# An antibody Fv against ribosomal protein eS24

An asparagine sits where a helix gives way to a loop in the small ribosomal subunit protein eS24 of Methanococcus maripaludis, its amide able both to donate and to accept hydrogen bonds. This protein was the target for a series of antibody Fv variants. All structures and outcomes described here were computed, and none was measured.

Target sequence: MDISIISDRNNPLLQRREIKFTVSFDAATPSIKDVKMKLVAVLNANKQVLVVDTLDQIFGKLEAEGYAKIYNDEKAMATIETKSVLEKNKIEEEAEAEVAEE

Starting Fv: VH: EVQLVESGGGLVQPGRSLRLSCTASGFTLSNYYMSWVRQAPGKGLEWVAEILAKSYGSHTEYAESVKGRFTISRDDSKSIVYLQMNSLRTEDTALYYCTRIGYVTSSSGYYNHRYMDVWGKGTTVTVSS VL: DIQMTQSPSSVSASVGDRVTITCRASQSINSLLNWYQQKPGKAPKLLIYAASNLQSGVPSRFSGSGSGTDFTLTISSLQPEDFASYFCQQSFRGPYTFGGGTKVEME

Here is the predicted structure of the unmutated complex.
Amino acid sequence: MDISIISDRNNPLLQRREIKFTVSFDAATPSIKDVKMKLVAVLNANKQVLVVDTLDQIFGKLEAEGYAKIYNDEKAMATIETKSVLEKNKIEEEAEAEVAEE
Amino acid sequence: EVQLVESGGGLVQPGRSLRLSCTASGFTLSNYYMSWVRQAPGKGLEWVAEILAKSYGSHTEYAESVKGRFTISRDDSKSIVYLQMNSLRTEDTALYYCTRIGYVTSSSGYYNHRYMDVWGKGTTVTVSS
Amino acid sequence: DIQMTQSPSSVSASVGDRVTITCRASQSINSLLNWYQQKPGKAPKLLIYAASNLQSGVPSRFSGSGSGTDFTLTISSLQPEDFASYFCQQSFRGPYTFGGGTKVEME
Repeated sequence: MDISIISDRNNPLLQRREIKFTVSFDAATPSIKDVKMKLVAVLNANKQVLVVDTLDQIFGKLEAEGYAKIYNDEKAMATIETKSVLEKNKIEEEAEAEVAEE
Repeated sequence: EVQLVESGGGLVQPGRSLRLSCTASGFTLSNYYMSWVRQAPGKGLEWVAEILAKSYGSHTEYAESVKGRFTISRDDSKSIVYLQMNSLRTEDTALYYCTRIGYVTSSSGYYNHRYMDVWGKGTTVTVSS
Repeated sequence: DIQMTQSPSSVSASVGDRVTITCRASQSINSLLNWYQQKPGKAPKLLIYAASNLQSGVPSRFSGSGSGTDFTLTISSLQPEDFASYFCQQSFRGPYTFGGGTKVEME
């Protein structure tokens, strides 16, 4: 899975960076969680304040178009972002991550 | 004490393959991003590849110059990071460093201050006819 | 990719001199810049992260400043052990590129 950043715009009114990107993949469309973690690495982001808003597969290609947001802090994110986007971006990091690695 | 020890370097002909190993000690490898950085003789540092921590899915990134030829991987149970180098070219001749990525959350909270806080001594790869 | 341009490529200096090394990014990287020291025949060592934060164990004669595109590393009074090469690295966005390096040599 490879990510290409299309745009990275600061939105000070909404206290966030707004990221448009494409994902190319080999077989199956990657999950929101996988895309989120890759973006964290590529953009050097704090995973607690990064959300993937949309990930739309491009018709006839092993590619998707994505939109992500990186908030200034968790308070700004909790105030501004919708519950549905927060839920699909939720990381059960401590328990899930420790178990998954074994 | 935290330590990284690279091995597997040597002299190889162009088009051949070589596998580097990086043995980690003094810390839990699975919790860390790890990277390879190379330095050609008399030249500067070049970022080569990175592998994310296990909890981040161990996703990989590559410099364009090595994409499709090199593969970074990890065996967290053995505390080893690998760099599989295929289709080697003379321009791949360098000292290869294994590095650990440390970080702190920025004061603004929305990015991490990341840095290579531990370096190995490196292993030399020479690609020559 | 973000290009990092270091200057000068080398500097000749004497013990006790103030040495300033600069690093310029091709776009804003906020304060996400690291400095590394590499002595001849040795692995690089982290000096400064996030433009201005000294790594543990680094002498206070080293300091860093800057944000946006322009950054400096300053050695306030050069010591014999400071003759080395110095590299900046941006940590804003992958690929996490290095500057070309600056060699500090004995005059």

Numbering runs sequentially along each chain, with no antibody scheme, and makes that asparagine target N44. Each variant was built from and compared with the parent, the best design at that point.

## Light-chain G94F

This swap put a phenyl ring on a CDR-L3 glycine, whose contacts were unknown because the starting Fv could not be placed reliably on the target. The variant was predicted to engage the target less strongly than the parent did. It could not be placed either, so the loss had no structural explanation.

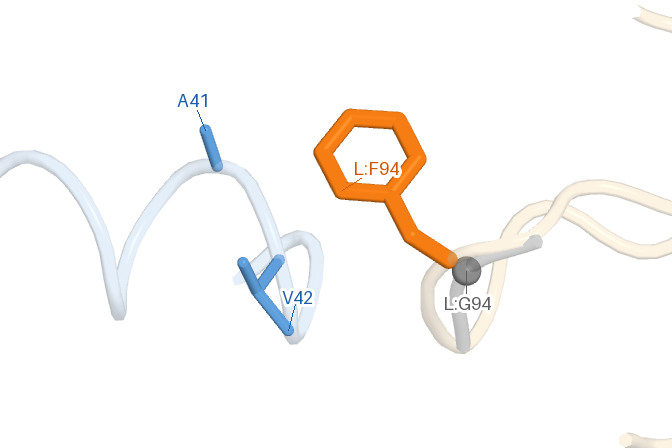
Light-chain G94F with target A41 and V42, showing the old side chain in gray, the new one in orange and target residues in blue. These views use one predicted model apiece and draw its polar contacts as dashes; the description keeps to bonds found in a majority of the models.

## Heavy-chain G102R and N112L

Two CDR-H3 residues with no known partners changed, a glycine gaining a long cationic side chain and an asparagine becoming hydrophobic. The pair seemed not to matter for predicted binding. The pose remained uncertain, and the parent was kept.

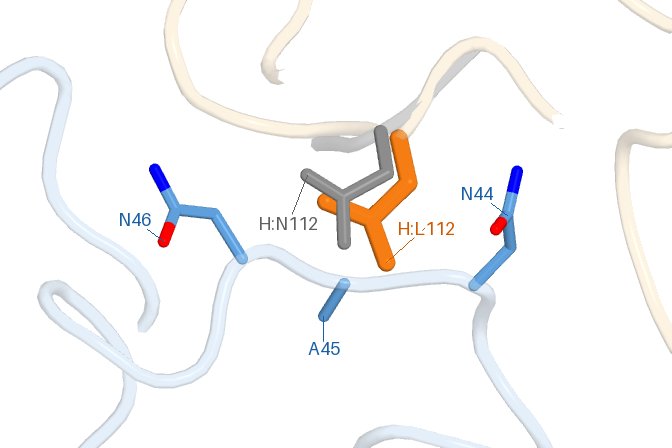
Heavy-chain N112L with target N44, A45 and N46.

## Heavy-chain K54D, S55K and Y111F

In CDR-H2, a positive charge moved along by one position and an acid took its place, while a CDR-H3 tyrosine lost its hydroxyl. Computed binding was judged worse than the parent's. Without a trustworthy pose before or after, no contact could be blamed.

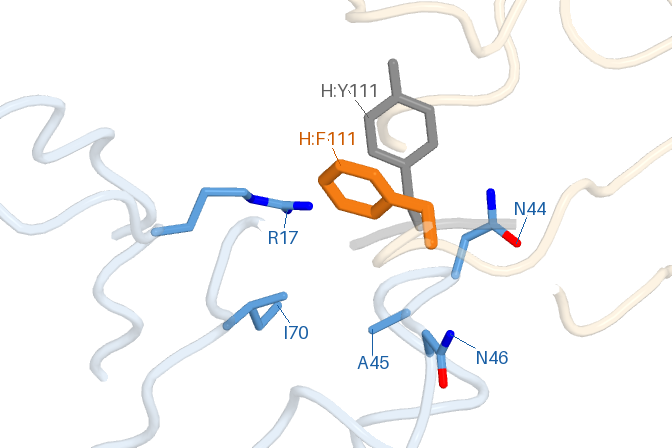
Heavy-chain Y111F with target R17, N44, A45, N46 and I70.

## Heavy-chain Y56W

A CDR-H2 tyrosine, its partners likewise unknown, became the larger tryptophan. The variant was predicted to engage the target about as strongly as the parent did. It found no dependable pose and was set aside.

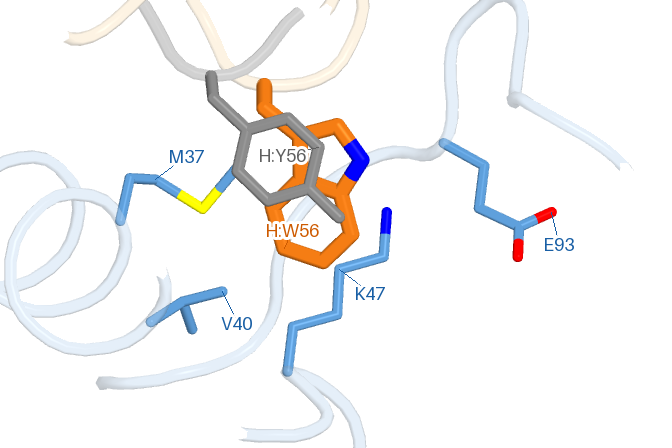
Heavy-chain Y56W with target M37, V40, K47 and E93.

## Heavy-chain N112L

The CDR-H3 swap from asparagine to leucine was now made alone, removing an amide with little change in size. It seemed to make no difference to modelled binding and was not kept. With the Fv still unplaced, this said little about the position's role in a formed interface.

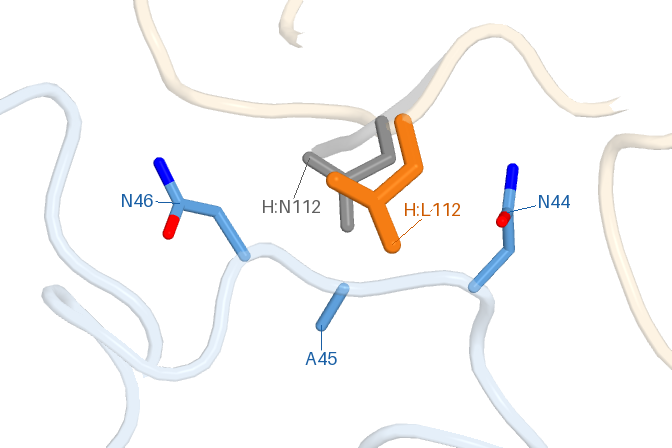
Heavy-chain N112L with target N44, A45 and N46.

## Heavy-chain Y33W and T105H, light-chain S91G

These swaps enlarged a CDR-H1 aromatic, put an imidazole in CDR-H3 and removed a small CDR-L3 side chain. None of the old residues had assignable contacts. Predicted binding was judged far better, and the variant became the parent.

A credible pose now emerged. Heavy-chain W33 lay against A41 on the target helix, heavy-chain H105 grazed V99 in the target's tail, and light-chain G91 just reached target N44. The indole may have supplied a broader nonpolar face, and the glycine may have made room near N44, but the credit belonged to the three swaps together.

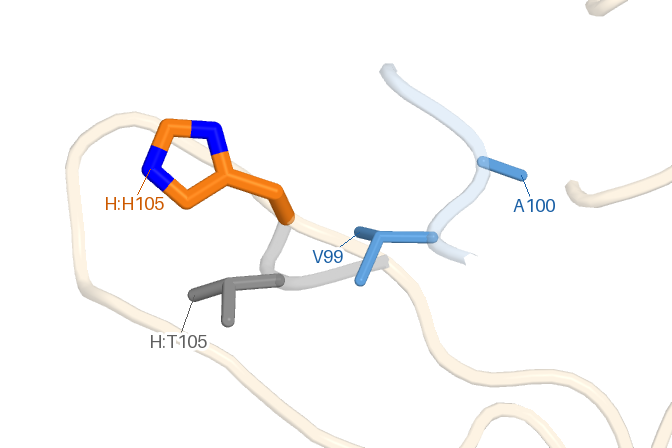
Heavy-chain T105H with target V99 and A100, the old binder laid onto the new pose.

## Heavy-chain G102R, light-chain G94S

Two glycines, in CDR-H3 and CDR-L3, acquired side chains. Neither had been in lasting contact with the target. The variant was predicted to engage slightly more strongly than the parent did, and both swaps were carried forward.

Heavy-chain R102 formed a salt bridge with target E98, while light-chain S94 rested on target V42 and hydrogen-bonded to it backbone to backbone. The pose shifted, moving heavy-chain W33 from target A41 to V40 and taking heavy-chain E61 away from the like charge of target D2. Any of these changes could have supplied the small gain.

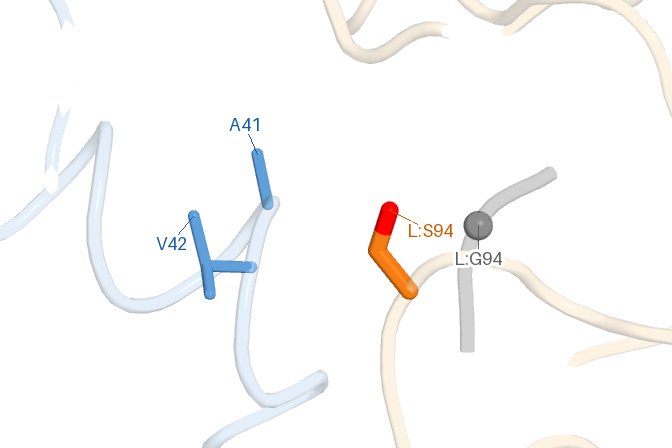
Light-chain G94S with target A41 and V42.

## Heavy-chain W33V, G109R and Y111H

In the parent, heavy-chain W33 covered target V40, heavy-chain G109 brushed target N46, V49 and N72, and heavy-chain Y111 leaned on target R17. The three swaps seemed to hurt predicted binding severely, and no reliable pose survived. Shrinking two aromatics probably removed packing, and arginine may have crowded the glycine's site, though these effects were not separated.

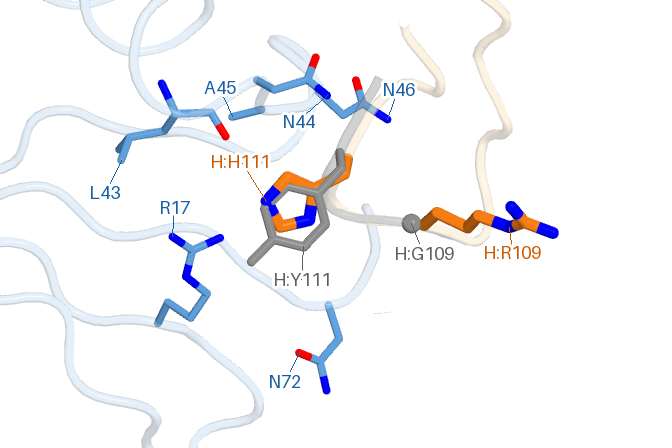
Heavy-chain Y111H and G109R with target R17, L43, N44, A45, N46 and N72.

## Heavy-chain N31R, Y32R and N112W

In CDR-H1, N31 had shared a backbone hydrogen bond with target A97, and Y32 had both covered and hydrogen-bonded to target E98. The backbone of heavy-chain N112 had bonded to target N44. The variant's computed binding was judged worse than the parent's.

Heavy-chain R31 only skimmed target A95 and E96, and heavy-chain R32 bonded to the backbone of target E98, so neither formed a salt bridge with the acidic tail. The tryptophan kept the N44 bond and added packing on target V40, N46 and K47, while heavy-chain Y56 lost V40. The new contacts apparently did not repay those displaced.

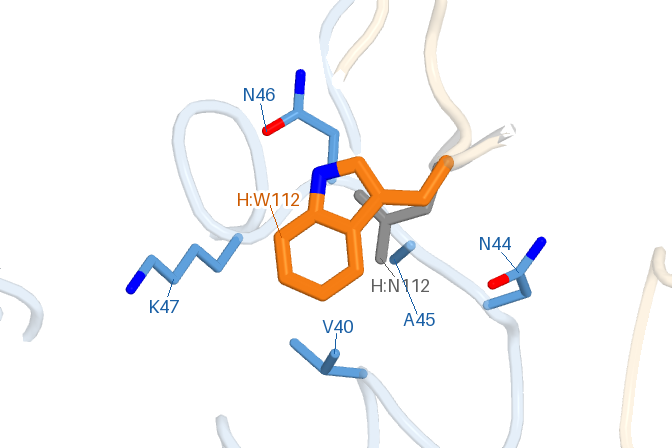
Heavy-chain N112W with target V40, N44, A45, N46 and K47.

## Heavy-chain Y56D, light-chain R93K

The CDR-H2 tyrosine had spanned target M37, V40 and K47, and the CDR-L3 arginine had paired with target D8 while lying against L43. The variant was predicted to engage less strongly than the parent did.

The aspartate kept M37 and gained a salt bridge with K47 but gave up V40. The lysine kept L43 but lost D8, despite its unchanged charge. One new ion pair was probably poor compensation for losing another along with an aromatic face.

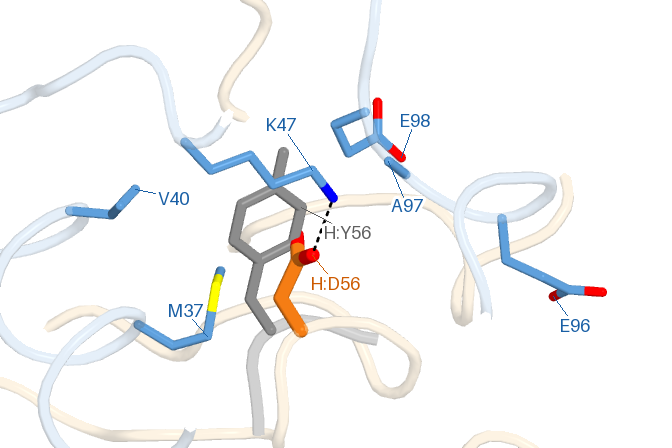
Heavy-chain Y56D with target M37, V40, K47, E96, A97 and E98.

## Heavy-chain V104M

This CDR-H3 valine had touched only target A100. The swap to methionine seemed to help predicted binding, and the variant became the parent. The new side chain lay along target A100, E101 and E102, suggesting that a longer, unbranched residue could follow the end of the tail where valine fell short.

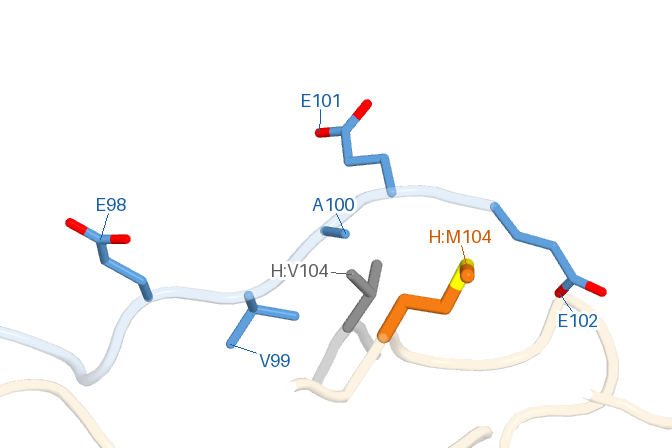
Heavy-chain V104M with target E98 through E102.

## Heavy-chain R114Q

A CDR-H3 arginine that had rested against target N44 became a shorter, neutral glutamine. Modelled binding was judged far worse than the parent's.

The glutamine still touched N44 and even added a hydrogen bond to it. However, heavy-chain N112 and light-chain G91 each lost a backbone hydrogen bond to that residue, and heavy-chain H59 lost its packing on target D34. Arginine probably supported the surrounding arrangement, which one new bond could not replace.

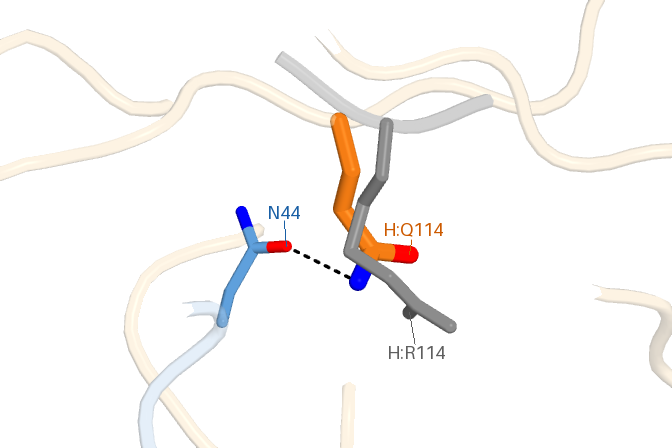
Heavy-chain R114Q with target N44.

## Heavy-chain G109P and N112Y

The CDR-H3 glycine had shared a backbone hydrogen bond with target N72, and the asparagine had bonded to target N44 and the A45 backbone. The variant was predicted to engage about as strongly as the parent did and was not kept.

Proline, which lacks a backbone NH, lost the N72 bond. Tyrosine preserved both backbone bonds to N44, spread over target V40 and N44 to N46, and bonded to the backbone of target K47. Gains and losses may have cancelled.

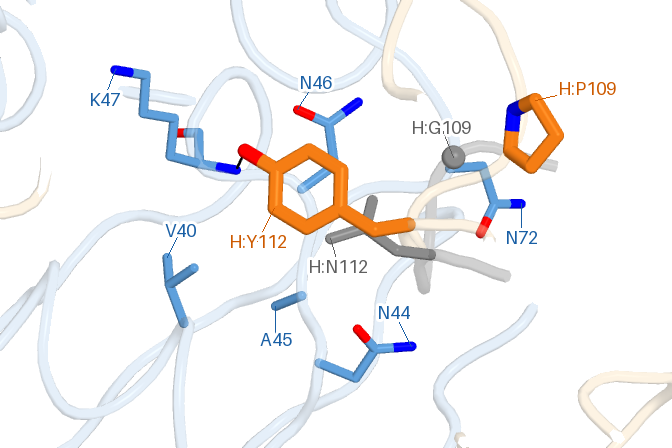
Heavy-chain N112Y and G109P with target V40, N44 through K47, and N72.

## Light-chain Y96A

This CDR-L3 tyrosine had pressed against target N44 and hydrogen-bonded to the backbones of target A41 and N44. Cutting it back to alanine seemed to hurt predicted binding greatly. The alanine made no lasting contact, and the pose shifted. The ring and hydroxyl had probably worked together to fix the Fv at the end of the helix.

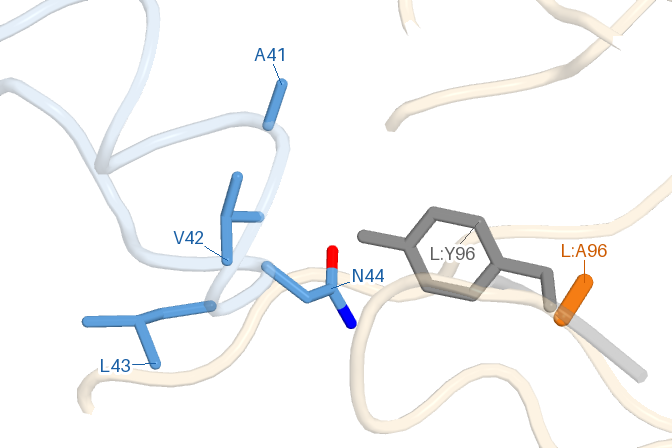
Light-chain Y96A with target A41 through N44.

## Heavy-chain Y110I and N112L

Heavy-chain Y110 had stretched across target R16, R17, I70, Y71 and N72, while heavy-chain N112 held target N44 and A45. Computed binding was judged worse than the parent's.

Isoleucine gained a backbone bond with target N46 but no longer reached R16 or Y71. Leucine kept the backbone bonds to N44 and traded the A45 hydrogen bond for packing. Light-chain R93 also lost its salt bridge to target D8. The missing ring was a plausible cause, though it was not tested alone.

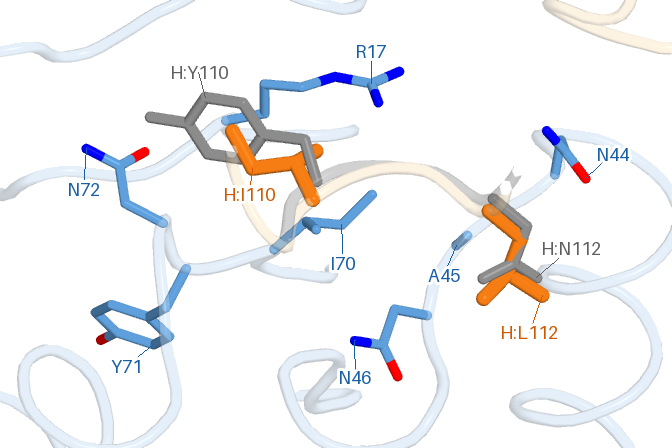
Heavy-chain Y110I and N112L with target R17, N44 through N46, and I70 through N72.

## Heavy-chain H105D and Y110N

The CDR-H3 histidine had touched target N46 and V99, and the tyrosine had covered the patch around target R17 and I70. The variant was predicted to engage less strongly than the parent did.

Aspartate kept N46 and bonded to target Q48 but let go of V99. Asparagine made a backbone bond with N46, yet retained only I70 of the tyrosine's patch. Reduced packing again offered a likely explanation, with either swap able to contribute.

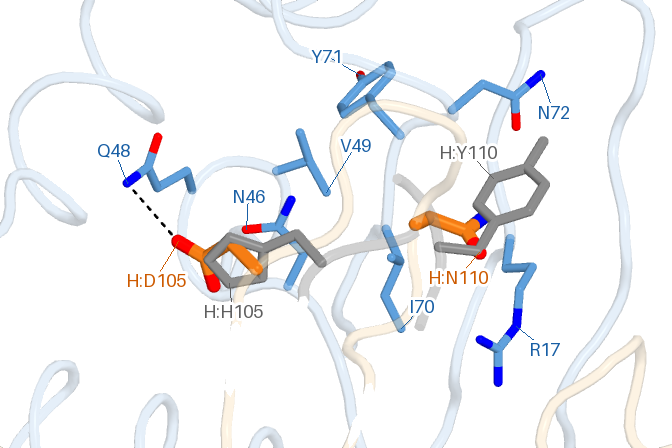
Heavy-chain Y110N and H105D with target R17, N46, Q48, V49, and I70 through N72.

## Heavy-chain R102Y

In the current parent, this CDR-H3 arginine made only glancing contact with target E98. Tyrosine seemed not to matter for predicted binding, and arginine stayed. The ring settled against E98, suggesting that a positive charge was dispensable here despite the earlier salt bridge.

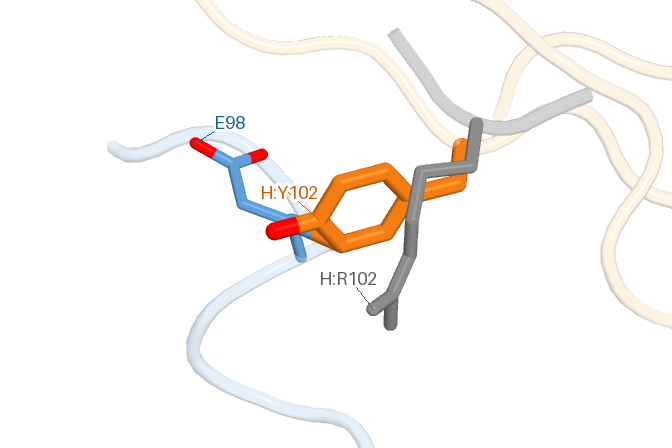
Heavy-chain R102Y with target E98.

## Heavy-chain M104Y and N112H

The methionine had followed target A100 to E102, and the asparagine had bonded to target N44 and A45. Modelled binding was judged worse than the parent's.

Histidine preserved those bonds, and tyrosine still touched E101 and E102 while forming a backbone bond with A100. The local contacts therefore did not explain the decline. It may have arisen farther away, where heavy-chain Y56, H59 and Y110 lost packing on target M37, D34 and R16, respectively.

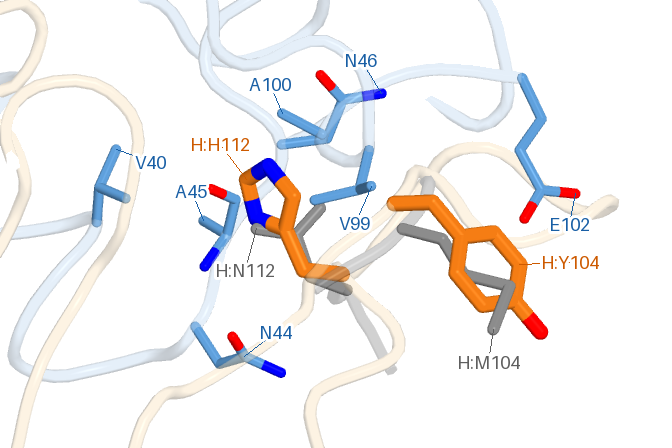
Heavy-chain N112H and M104Y with target V40, N44 through N46, V99, A100 and E102.

## The resulting design

The best design was the heavy-chain V104M variant, which also carried heavy-chain Y33W, G102R and T105H and light-chain S91G and G94S. Its predicted binding was far better than the starting Fv's, and its interface was modelled with moderate confidence.

Final Fv: VH: EVQLVESGGGLVQPGRSLRLSCTASGFTLSNYWMSWVRQAPGKGLEWVAEILAKSYGSHTEYAESVKGRFTISRDDSKSIVYLQMNSLRTEDTALYYCTRIRYMHSSSGYYNHRYMDVWGKGTTVTVSS VL: DIQMTQSPSSVSASVGDRVTITCRASQSINSLLNWYQQKPGKAPKLLIYAASNLQSGVPSRFSGSGSGTDFTLTISSLQPEDFASYFCQQGFRSPYTFGGGTKVEME

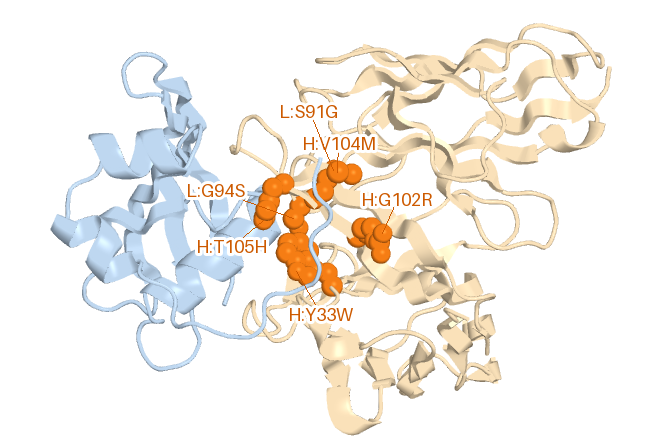
The final complex, with the target pale blue, the binder pale orange and side chains that differ from the start as orange spheres.

## What the target asked of a binder

Above all, the predictions favored enclosing target N44. Tyrosine at light-chain 96 and arginine at heavy-chain 114 lay against it, and the single swap tried at each was very costly. The backbones of light-chain G91 and heavy-chain N112 added hydrogen bonds, with several different side chains at 112 preserving the link.

Around this center, the predictions favored broad packing. A flexible methionine at heavy-chain 104 suited the target's tail better than valine. On the weaker evidence of combined swaps, large aromatics were preferred at heavy-chain 33 and 56 against the helix, and at heavy-chain 110 and 111 against the strands. Similar evidence supported histidine at heavy-chain 105 and arginine at light-chain 93, opposite target D8.

The predictions argued against shrinking those aromatics, adding arginines merely because the tail is acidic, and accepting a new local hydrogen bond at the expense of the backbone bonds around target N44.